Nanobody design against a GCN5-related N-acetyltransferase

The target is a GCN5-related N-acetyltransferase from Pyrolobus fumarii.

Target sequence: MLRVKLLTGRHCCEHLIVTELREEHLREAYIVEVESFERPYPWEYFRFIAALSSGYSLIAICNGKIAGFVMAVPYEGGLAHIANMAVTPEYRRCKVGSALLSSIEYLLENNGFSLVFLETWVSNHAARRFYEAHGYRAIRIIPGYYEWGEAAVVYVKLLRQGIIGRDVPVLSGSL

Starting nanobody, numbered sequentially along the chain: QVQLVESGGGLVQPGRSLRLSCAASGYTSRILYIAWYRQAPGKQRELVASIASSGGTAYADSVKGRFTISRDNGKNTVYLQMNSLKPEDTAVYYCNVPRGGYWGQGTQVTVSS

Modelled complex:
């Protein structure tokens, strides 16, 4: 069990805990999904991704409530895909996303993963700044990726030296 | 962009089987996640089964044990094997990717005496 505690706490989350996402957390974590996305995943698909990311999914608990989650799906060759990640709007300026991202990267690295990748829409400037600030690099644009017609930007981060240039799978026909 | 084309629907009697196919074309690479949905007349579209390229699968409760989703990643084709079909399985069946933007015509499955 991975735990993170913010020492200051006075402005945001006084007692932030990052821990494993388990079956009993799914309904509460889904509230964060619905609050965080204009087009949230259907409940059954949210559960599907959570099942695929078993062992590599985390929640952030802030003052006794789930404030965010991250779900990483492992792939062969040391690759991991962040398939879903969200922080409830109330806690976005409170480092919850950074704690989740750093914690999942640490967990993945310790389990032999060497490259993490993800996608977001090109106009999602907040998410793009967030990932870039954490060492992710944009490597590809996929035109017309999202149902509203917007392109996706694919980000990658190396957790270990020497893996640059590996084939990076993407959702929905990639190229 | 990617296009997904459904096929294999038809009219069958209760208790029979059908196999649906979802073929990808257009911009090609390995598709990580794909799912089958269905929409019955007057109802909302619902998720039926999903598969990741890593091999994991999940099913709606109404089809567990009767439907099997599978994938041929080398050809970007996903299948839905539907056994023990019931009248309530009657719907137009679609495949799509999570948060993908394209819904095709689908393939009609009708289960009737």
């Amino acid at each position: 069990m991975l735990r993170v505690k913010l020492l200051t706490g006075r402005h945001c989350c006084e007692h932030l805990i990052v821990t494993e996402l388990r079956e009993e957390h799914l309904r509460e974590a889904y509230i964060v999904e619905v609050e965080s996305f204009e087009r949230p995943y259907p409940w059954e698909y949210f559960r599907f991704i959570a099942a695929l990311s078993s062992g590599y999914s985390l929640i952030a608990i802030c003052n006794g409530k789930i404030a965010g989650f991250v779900m990483a799906v492992p792939y062969e060759g040391g690759l991991a895909h962040i398939a879903n990640m969200a922080v409830t709007p109330e806690y976005r300026r409170c480092k919850v996303g950074s704690a989740l991202l750093s914690s999942i990267e640490y967990l993945l690295e310790n389990n032999g993963f060497s490259l993490v990748f993800l996608e977001t829409w090109v106009s999602n400037h907040a998410a793009r700044r967030f990932y870039e600030a954490h060492g992710y690099r944009a490597i590809r644009i996929i035109p017309g990726y999202y149902e509203w017609g917007e392109a996706a930007v694919v980000y990658v981060k190396l957790l270990r030296q020497g893996i640059i240039g590996r084939d990076v799978p993407v959702l929905s026909g990639s190229l | 962009q990617v296009q997904l084309v459904e096929s294999g629907g038809g009219l069958v009697q209760p208790g029979r089987s059908l196999r649906l196919s979802c073929a990808a074309s257009g911009y090609t690479s390995r598709i990580l996640y794909i799912a089958w949905y269905r929409q019955a007349p007057g109802k909302q579209r619902e998720l039926v089964a999903s598969i990741a390229s890593s091999g994991g699968t999940a099913y709606a409760d109404s089809v567990k044990g009767r439907f099997t989703i599978s994938r041929d990643n080398g050809k970007n084709t996903v299948y839905l094997q539907m056994n023990s079909l019931k009248p309530e399985d009657t719907a137009v069946y679609y495949c799509n990717v999570p948060r993908g933007g394209y819904w095709g015509q689908g393939t009609q499955v009708t289960v009737s005496s």

All structures and changes in binding below come from prediction, not from measurement.

Mutant 1 is Tyr33Phe + Arg99Glu. The binder's Tyr33, in CDR1, lies against target Ile49, Leu52, Val73, His81 and Ala83 and hydrogen-bonds to His81. Its Arg99, in CDR3, forms a salt bridge with target Glu33, touches Phe37, Tyr41 and Tyr146, and pairs backbones with Glu147. The change greatly decreases predicted affinity relative to the starting design, which remains the baseline. No reliable pose emerges. Phenylalanine lacks the hydrogen-bonding hydroxyl, and glutamate would face a like charge, so either edit could be responsible.

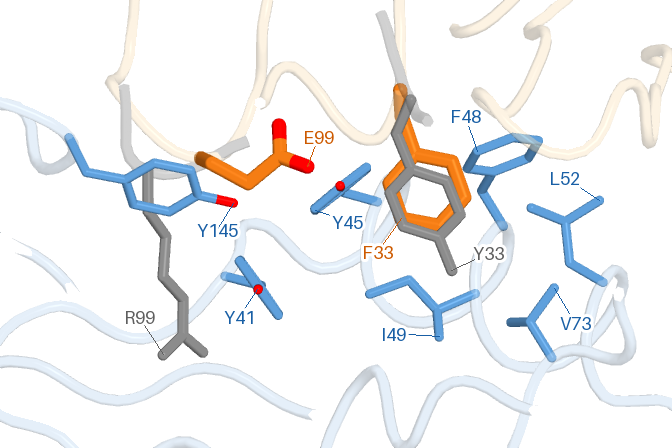
Tyr33Phe + Arg99Glu near target Tyr41, Tyr45, Ile49 and Leu52, with old side chains gray, new ones orange and target residues blue. Dashes in these pictures mark polar contacts in a single prediction; the description keeps to bonds found in a majority of the models.

Mutant 2 is Tyr33Trp + Gly100Val. Alongside the substitution at binder position 33, this alters a CDR3 glycine that only grazes target Tyr145, Tyr146 and Glu147. Given these edits, the model would expect sharply diminished binding, and the baseline stands. The complex cannot be placed with confidence. Tryptophan may be too large for the tyrosine's site, or valine may restrict the loop's backbone.

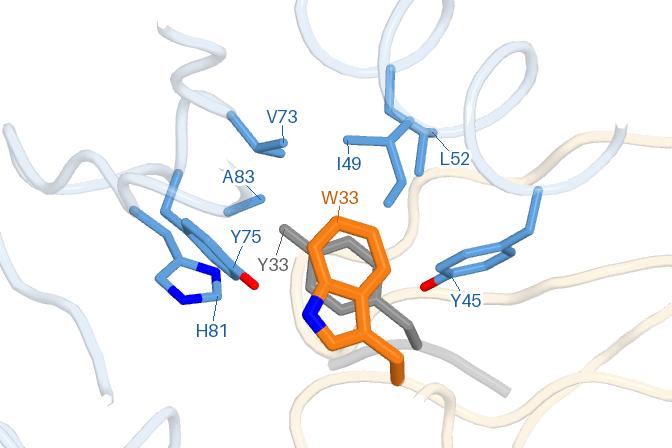
Tyr33Trp among target Ile49, Leu52, Val73 and His81.

Mutant 3 is Ser50Ile + Ala52Tyr, both in CDR2. Binder Ser50 rests on Tyr45 and Phe48 of a target helix, and Ala52 on that helix's Leu52. The predicted grip of this variant loosens, so neither edit is kept. Without a dependable pose, crowding by the two larger side chains is only a guess.

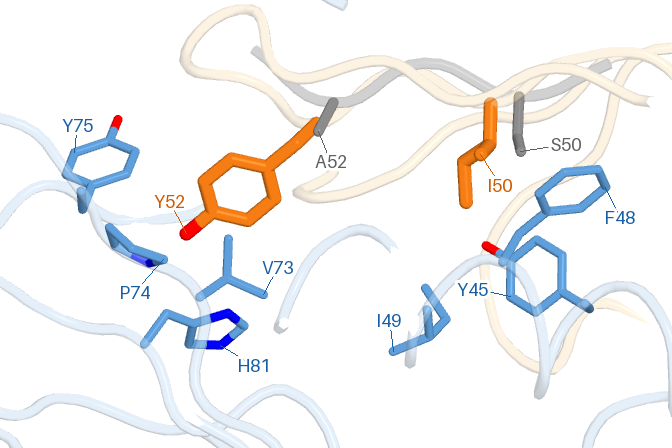
Ser50Ile + Ala52Tyr near target Tyr45, Phe48, Ile49 and Tyr75.

Mutant 4 is Arg99Lys, replacing the binder arginine that reaches target Glu33, Phe37, Tyr41, Tyr146 and Glu147. Predicted binding improves, and this mutant becomes the baseline. Lysine keeps the Glu33 salt bridge and the Phe37 and Tyr41 contacts, gives up Tyr146 and Glu147, and hydrogen-bonds to target Asn84. Binder Ala35, Tyr37 and Ser54 now meet target Tyr45, Pro42 and Tyr75, respectively. The slimmer cation may let the binder settle better in this pose while still satisfying the acid.

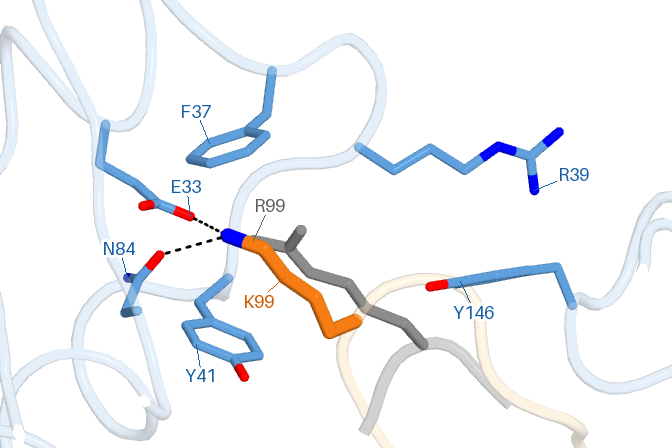
Arg99Lys with target Glu33, Phe37, Tyr41 and Asn84.

Mutant 5 is Tyr33Phe + Gly56Leu. In the baseline, binder Tyr33 contacts target Ile49, Leu52 and Ala83 and still hydrogen-bonds to His81, while Gly56 in CDR2 brushes target Phe48 and Leu52. When these edits are introduced, the modelled complex is much weaker, and both are dropped. No trustworthy pose is found. The missing hydroxyl is again a suspect, though losing a flexible glycine could also matter.

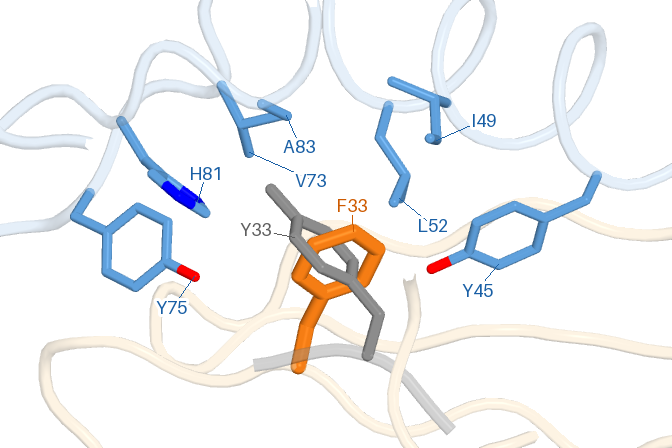
Tyr33Phe beside target Ile49, Leu52, His81 and Ala83.

Mutant 6 is Tyr33Gly + Gly100Val. Binder Tyr33 sits between the target's helix and His81, and Gly100 now makes a backbone hydrogen bond with target Glu147. The change greatly decreases predicted affinity, leaving the baseline as it is and yielding no credible pose. Removing the ring probably empties a hydrophobic site. Similar, larger and smaller replacements all point to a need for tyrosine, although none is tested alone.

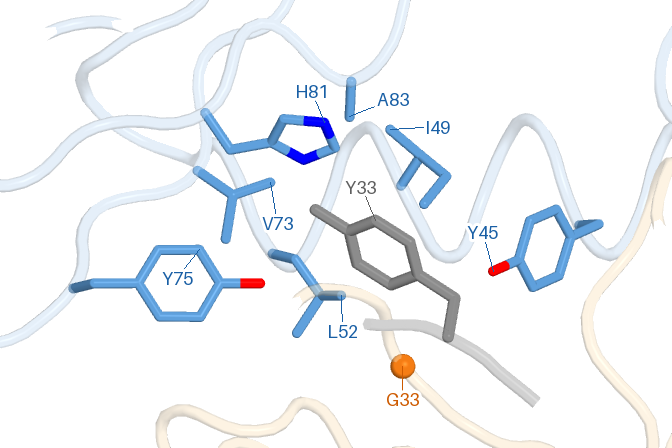
Tyr33Gly amid target Ile49, Leu52, Val73 and His81.

Mutant 7 is Ser50Thr + Ala58Tyr + Gly101Ser. Binder Ser50 touches target Tyr45 and Phe48, Ala58 in CDR2 touches Phe48, and Gly101 in CDR3 skims Tyr145 and Glu147. The model would expect greatly diminished binding, so the baseline holds. Thr50 keeps the serine's partners, Tyr58 adds a hydrogen bond to target Glu44, and Ser101 pairs backbones with target Tyr145. However, binder Lys99 and Tyr102 lose hydrogen bonds to target Asn84 and Gly144. The new bonds may come at the cost of a poorer overall fit, but no single edit can be blamed.

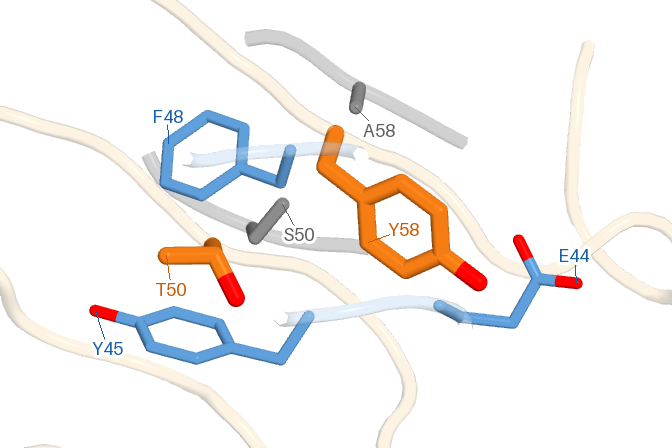
Ser50Thr + Ala58Tyr against target Glu44, Tyr45 and Phe48.

Mutant 8 is Gly100Arg, at the binder glycine whose backbone bonds to target Glu147. The variant's computed grip loosens, and the edit is not retained. The pose shifts, Arg100 makes only glancing contact with target Glu147 and Leu175, and binder Lys99 loses its salt bridge to target Glu33. In this setting, the long side chain seems to displace CDR3 without finding a good partner.

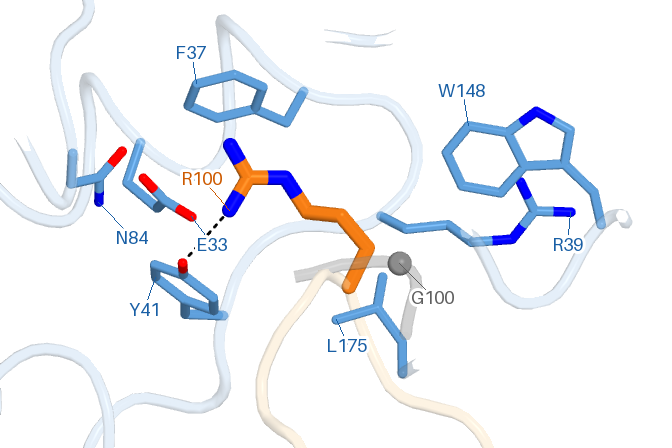
Gly100Arg with target Glu33, Tyr41, Trp148 and Leu175.

Mutant 9 is Thr57Tyr + Pro98Met. Binder Thr57, in CDR2, hardly reaches target Phe48, whereas Pro98, in CDR3, lies against target Tyr41 and Tyr45. Predicted binding deteriorates, and the baseline is unchanged. In a shifted pose, Tyr57 only grazes target Leu52, and Met98 contacts target Tyr45 and Ile49. Binder Tyr33 loses target Ile49 and Ala83, so the methionine may be competing for its space. Proline's rigidity may also be missed.

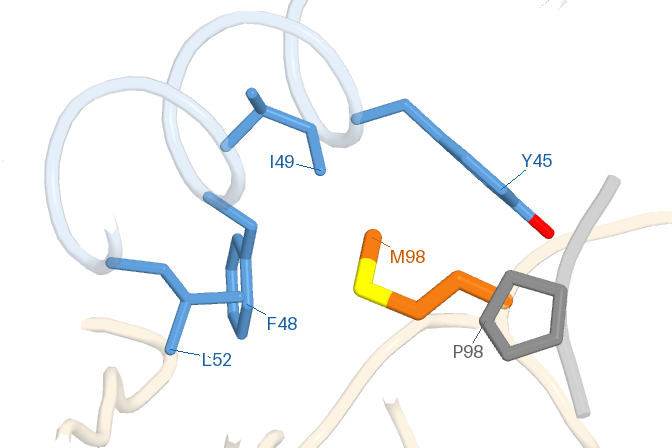
Pro98Met near target Tyr45, Phe48 and Ile49, with the old binder overlaid on the new pose.

Mutant 10 is Ser29Tyr + Thr57Phe. Binder Ser29, in CDR1, touches target Ile142, and Thr57 is at the fringe of target Phe48. With these edits, the modelled complex is about as tight as before, and the baseline stays. Tyr29 spreads over target Ile142, Tyr145 and Val170, while Phe57 remains peripheral. Binder Lys99 loses its salt bridge to target Glu33, which may offset the added packing.

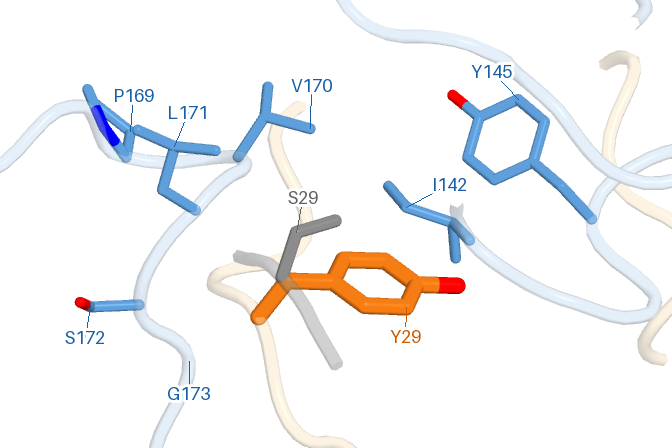
Ser29Tyr beside target Ile142, Tyr145 and Val170.

Mutant 11 is Ser53Leu, at a CDR2 serine in faint contact with target Tyr75. The change decreases predicted affinity and is set aside. Leucine packs against target Tyr75 and Pro169, and binder Ser29 and Leu32 gain contact with target Val170, while binder Tyr102 leaves target Glu147. These mostly favorable-looking contacts do not explain the result.

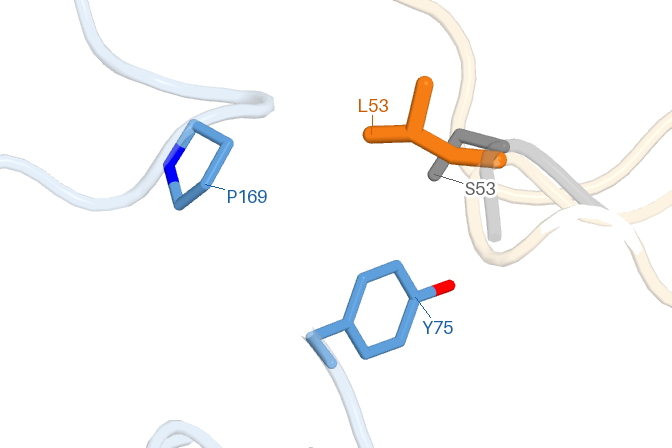
Ser53Leu next to target Tyr75 and Pro169.

Mutant 12 is Ser29Asp + Lys99Arg. Binder Ser29 contacts target Ile142, and Lys99 engages target Glu33, Phe37, Tyr41 and Asn84. The model would expect essentially unaltered binding, so the baseline is retained. Asp29 forms a salt bridge with target Arg140 and a hydrogen bond with Ser172. Arg99 keeps the lysine's partners and adds target Tyr146 and the Arg39 backbone, but binder Gly100 loses its bond to target Glu147. Since lysine is favored at 99 in mutant 4, the two edits may roughly cancel.

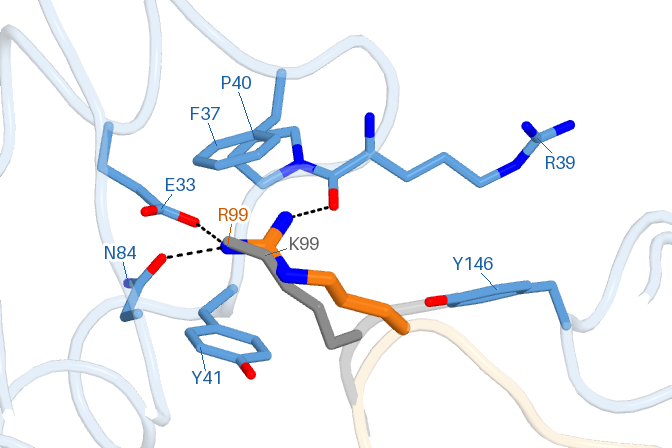
Lys99Arg with target Glu33, Arg39, Tyr41, Asn84 and Tyr146.

Mutant 13 is Ser50Met + Ser53Leu + Lys99Arg. Binder Ser50 rests on target Tyr45 and Phe48, Ser53 is just within reach of target Tyr75, and Lys99 pairs with target Glu33. The predicted grip tightens, and all three edits enter the baseline. The pose shifts: Met50 covers target Tyr45, Phe48 and Leu52, Leu53 meets target Tyr75, and Arg99 leaves Glu33 to lie among target Tyr41, Tyr45 and Tyr146. Flexible, nonpolar methionine plausibly suits the helix face. It is not tested alone, however, and the other edits may behave differently in this pose.

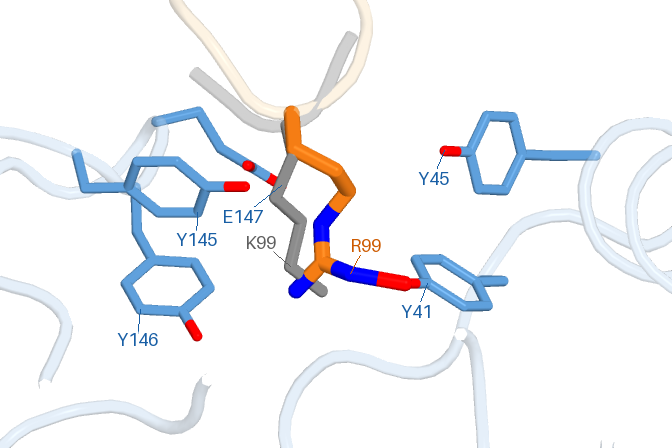
Lys99Arg near target Tyr41, Tyr45 and Tyr146, with the old binder overlaid on the new pose.

Mutant 14 is Gly26Val + Ala58Trp. Binder Gly26, in CDR1, has no consistent target contact, and Ala58 touches target Phe48. Predicted binding deteriorates sharply, and neither edit is carried forward. Val26 still has no steady partner, while Trp58 contacts target Glu44 and Phe48. The pose moves, separating binder Met50 from target Leu52 and binder Leu47 from target Phe48. As in mutant 7, a large ring at 58 may disturb the fit, though both mutants carry other edits.

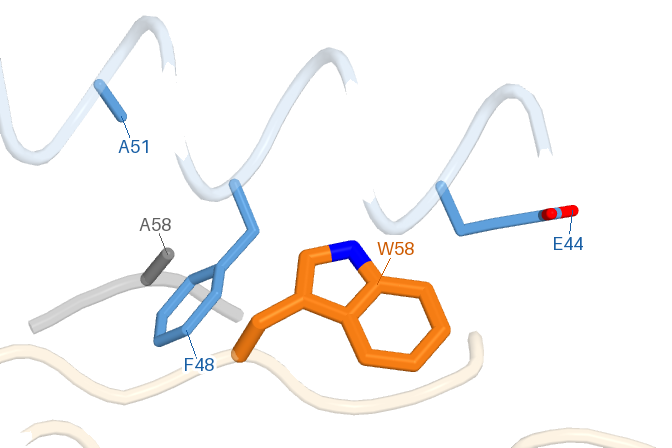
Ala58Trp against target Glu44, Phe48 and Ala51.

Mutant 15 is Ser54Tyr + Tyr102Glu. Binder Ser54, in CDR2, hydrogen-bonds to the backbone of target Pro74, and Tyr102, in CDR3, now has no lasting target contact. When these edits are introduced, the modelled complex is tighter, making this the baseline. Tyr54 lies along Tyr75 and Glu76 of a target strand and pairs backbones with Glu76, which also gains a salt bridge from binder Arg71. Glu102 makes no steady contact. The strand interactions are the likelier cause, although the edits are not separated.

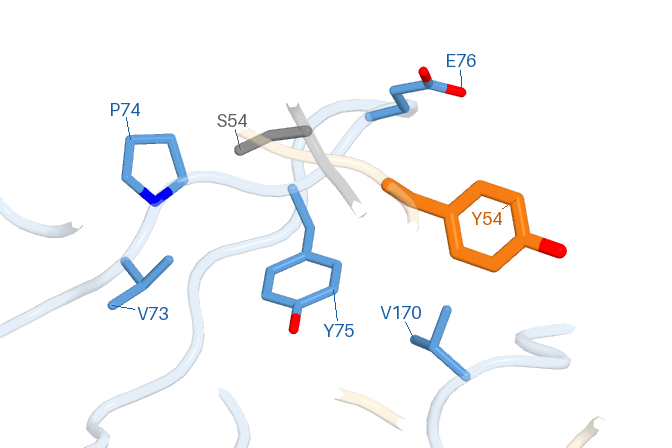
Ser54Tyr alongside target Pro74, Tyr75 and Glu76.

Mutant 16 is Arg30Phe + Gly100Arg. Binder Arg30, in CDR1, touches target Ile142, Gly173 and Ser174, while Gly100 only skirts target Glu147. The change increases predicted affinity, and both edits are kept. Phe30 nestles among target Phe117, Glu119, Ile142, Tyr145, Val154 and Leu171, and Arg100 rests on target Tyr145. This largely nonpolar pocket probably suits a ring better than a charge. Arg100 now has a packing partner it lacks in mutant 8, so it may contribute or merely be tolerated.

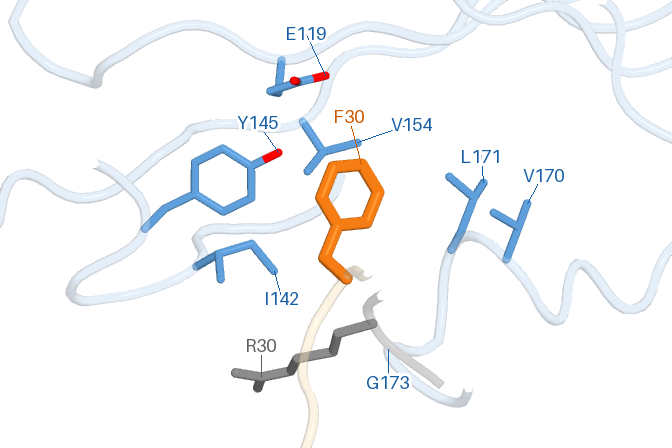
Arg30Phe among target Glu119, Ile142, Tyr145, Val154 and Leu171.

The best design overall is mutant 16, predicted to bind far better than the start and modelled with a confident interface. It carries Arg30Phe + Ser50Met + Ser53Leu + Ser54Tyr + Gly100Arg + Tyr102Glu, with position 99 back at arginine.

Final sequence: QVQLVESGGGLVQPGRSLRLSCAASGYTSFILYIAWYRQAPGKQRELVAMIALYGGTAYADSVKGRFTISRDNGKNTVYLQMNSLKPEDTAVYYCNVPRRGEWGQGTQVTVSS

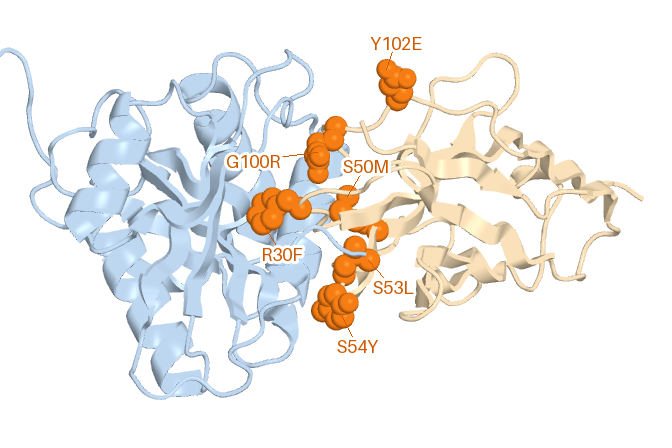
The final complex, with the target pale blue, the binder pale orange and side chains that differ from the start as orange spheres.

For this target, the predictions favor nonpolar and aromatic packing supported by well-placed polar bonds. They favor binder Tyr33 against target Ile49, Leu52 and Val73, with its hydrogen bond to His81, and Phe30 in the pocket around target Phe117, Ile142 and Leu171. On the target's helix, they favor a flexible hydrophobe at binder position 50, a small residue at 58 and proline at 98. Along target Tyr75 and Glu76, they favor tyrosine at binder position 54. Position 99 appears to need a positive charge: lysine does better in the early pose, while the final arginine pairs with target Glu119 and hydrogen-bonds to target Tyr41, Tyr45 and Tyr145.

The predictions argue against replacing binder Tyr33, placing an acid at 99, large rings at 58 or valine at 100, though each of these lessons rests on combined edits. Aromatics at 57 show no benefit. Leu53 and Arg100 each weaken predicted binding alone on an earlier baseline, so they are favored only together with the other edits of the final design.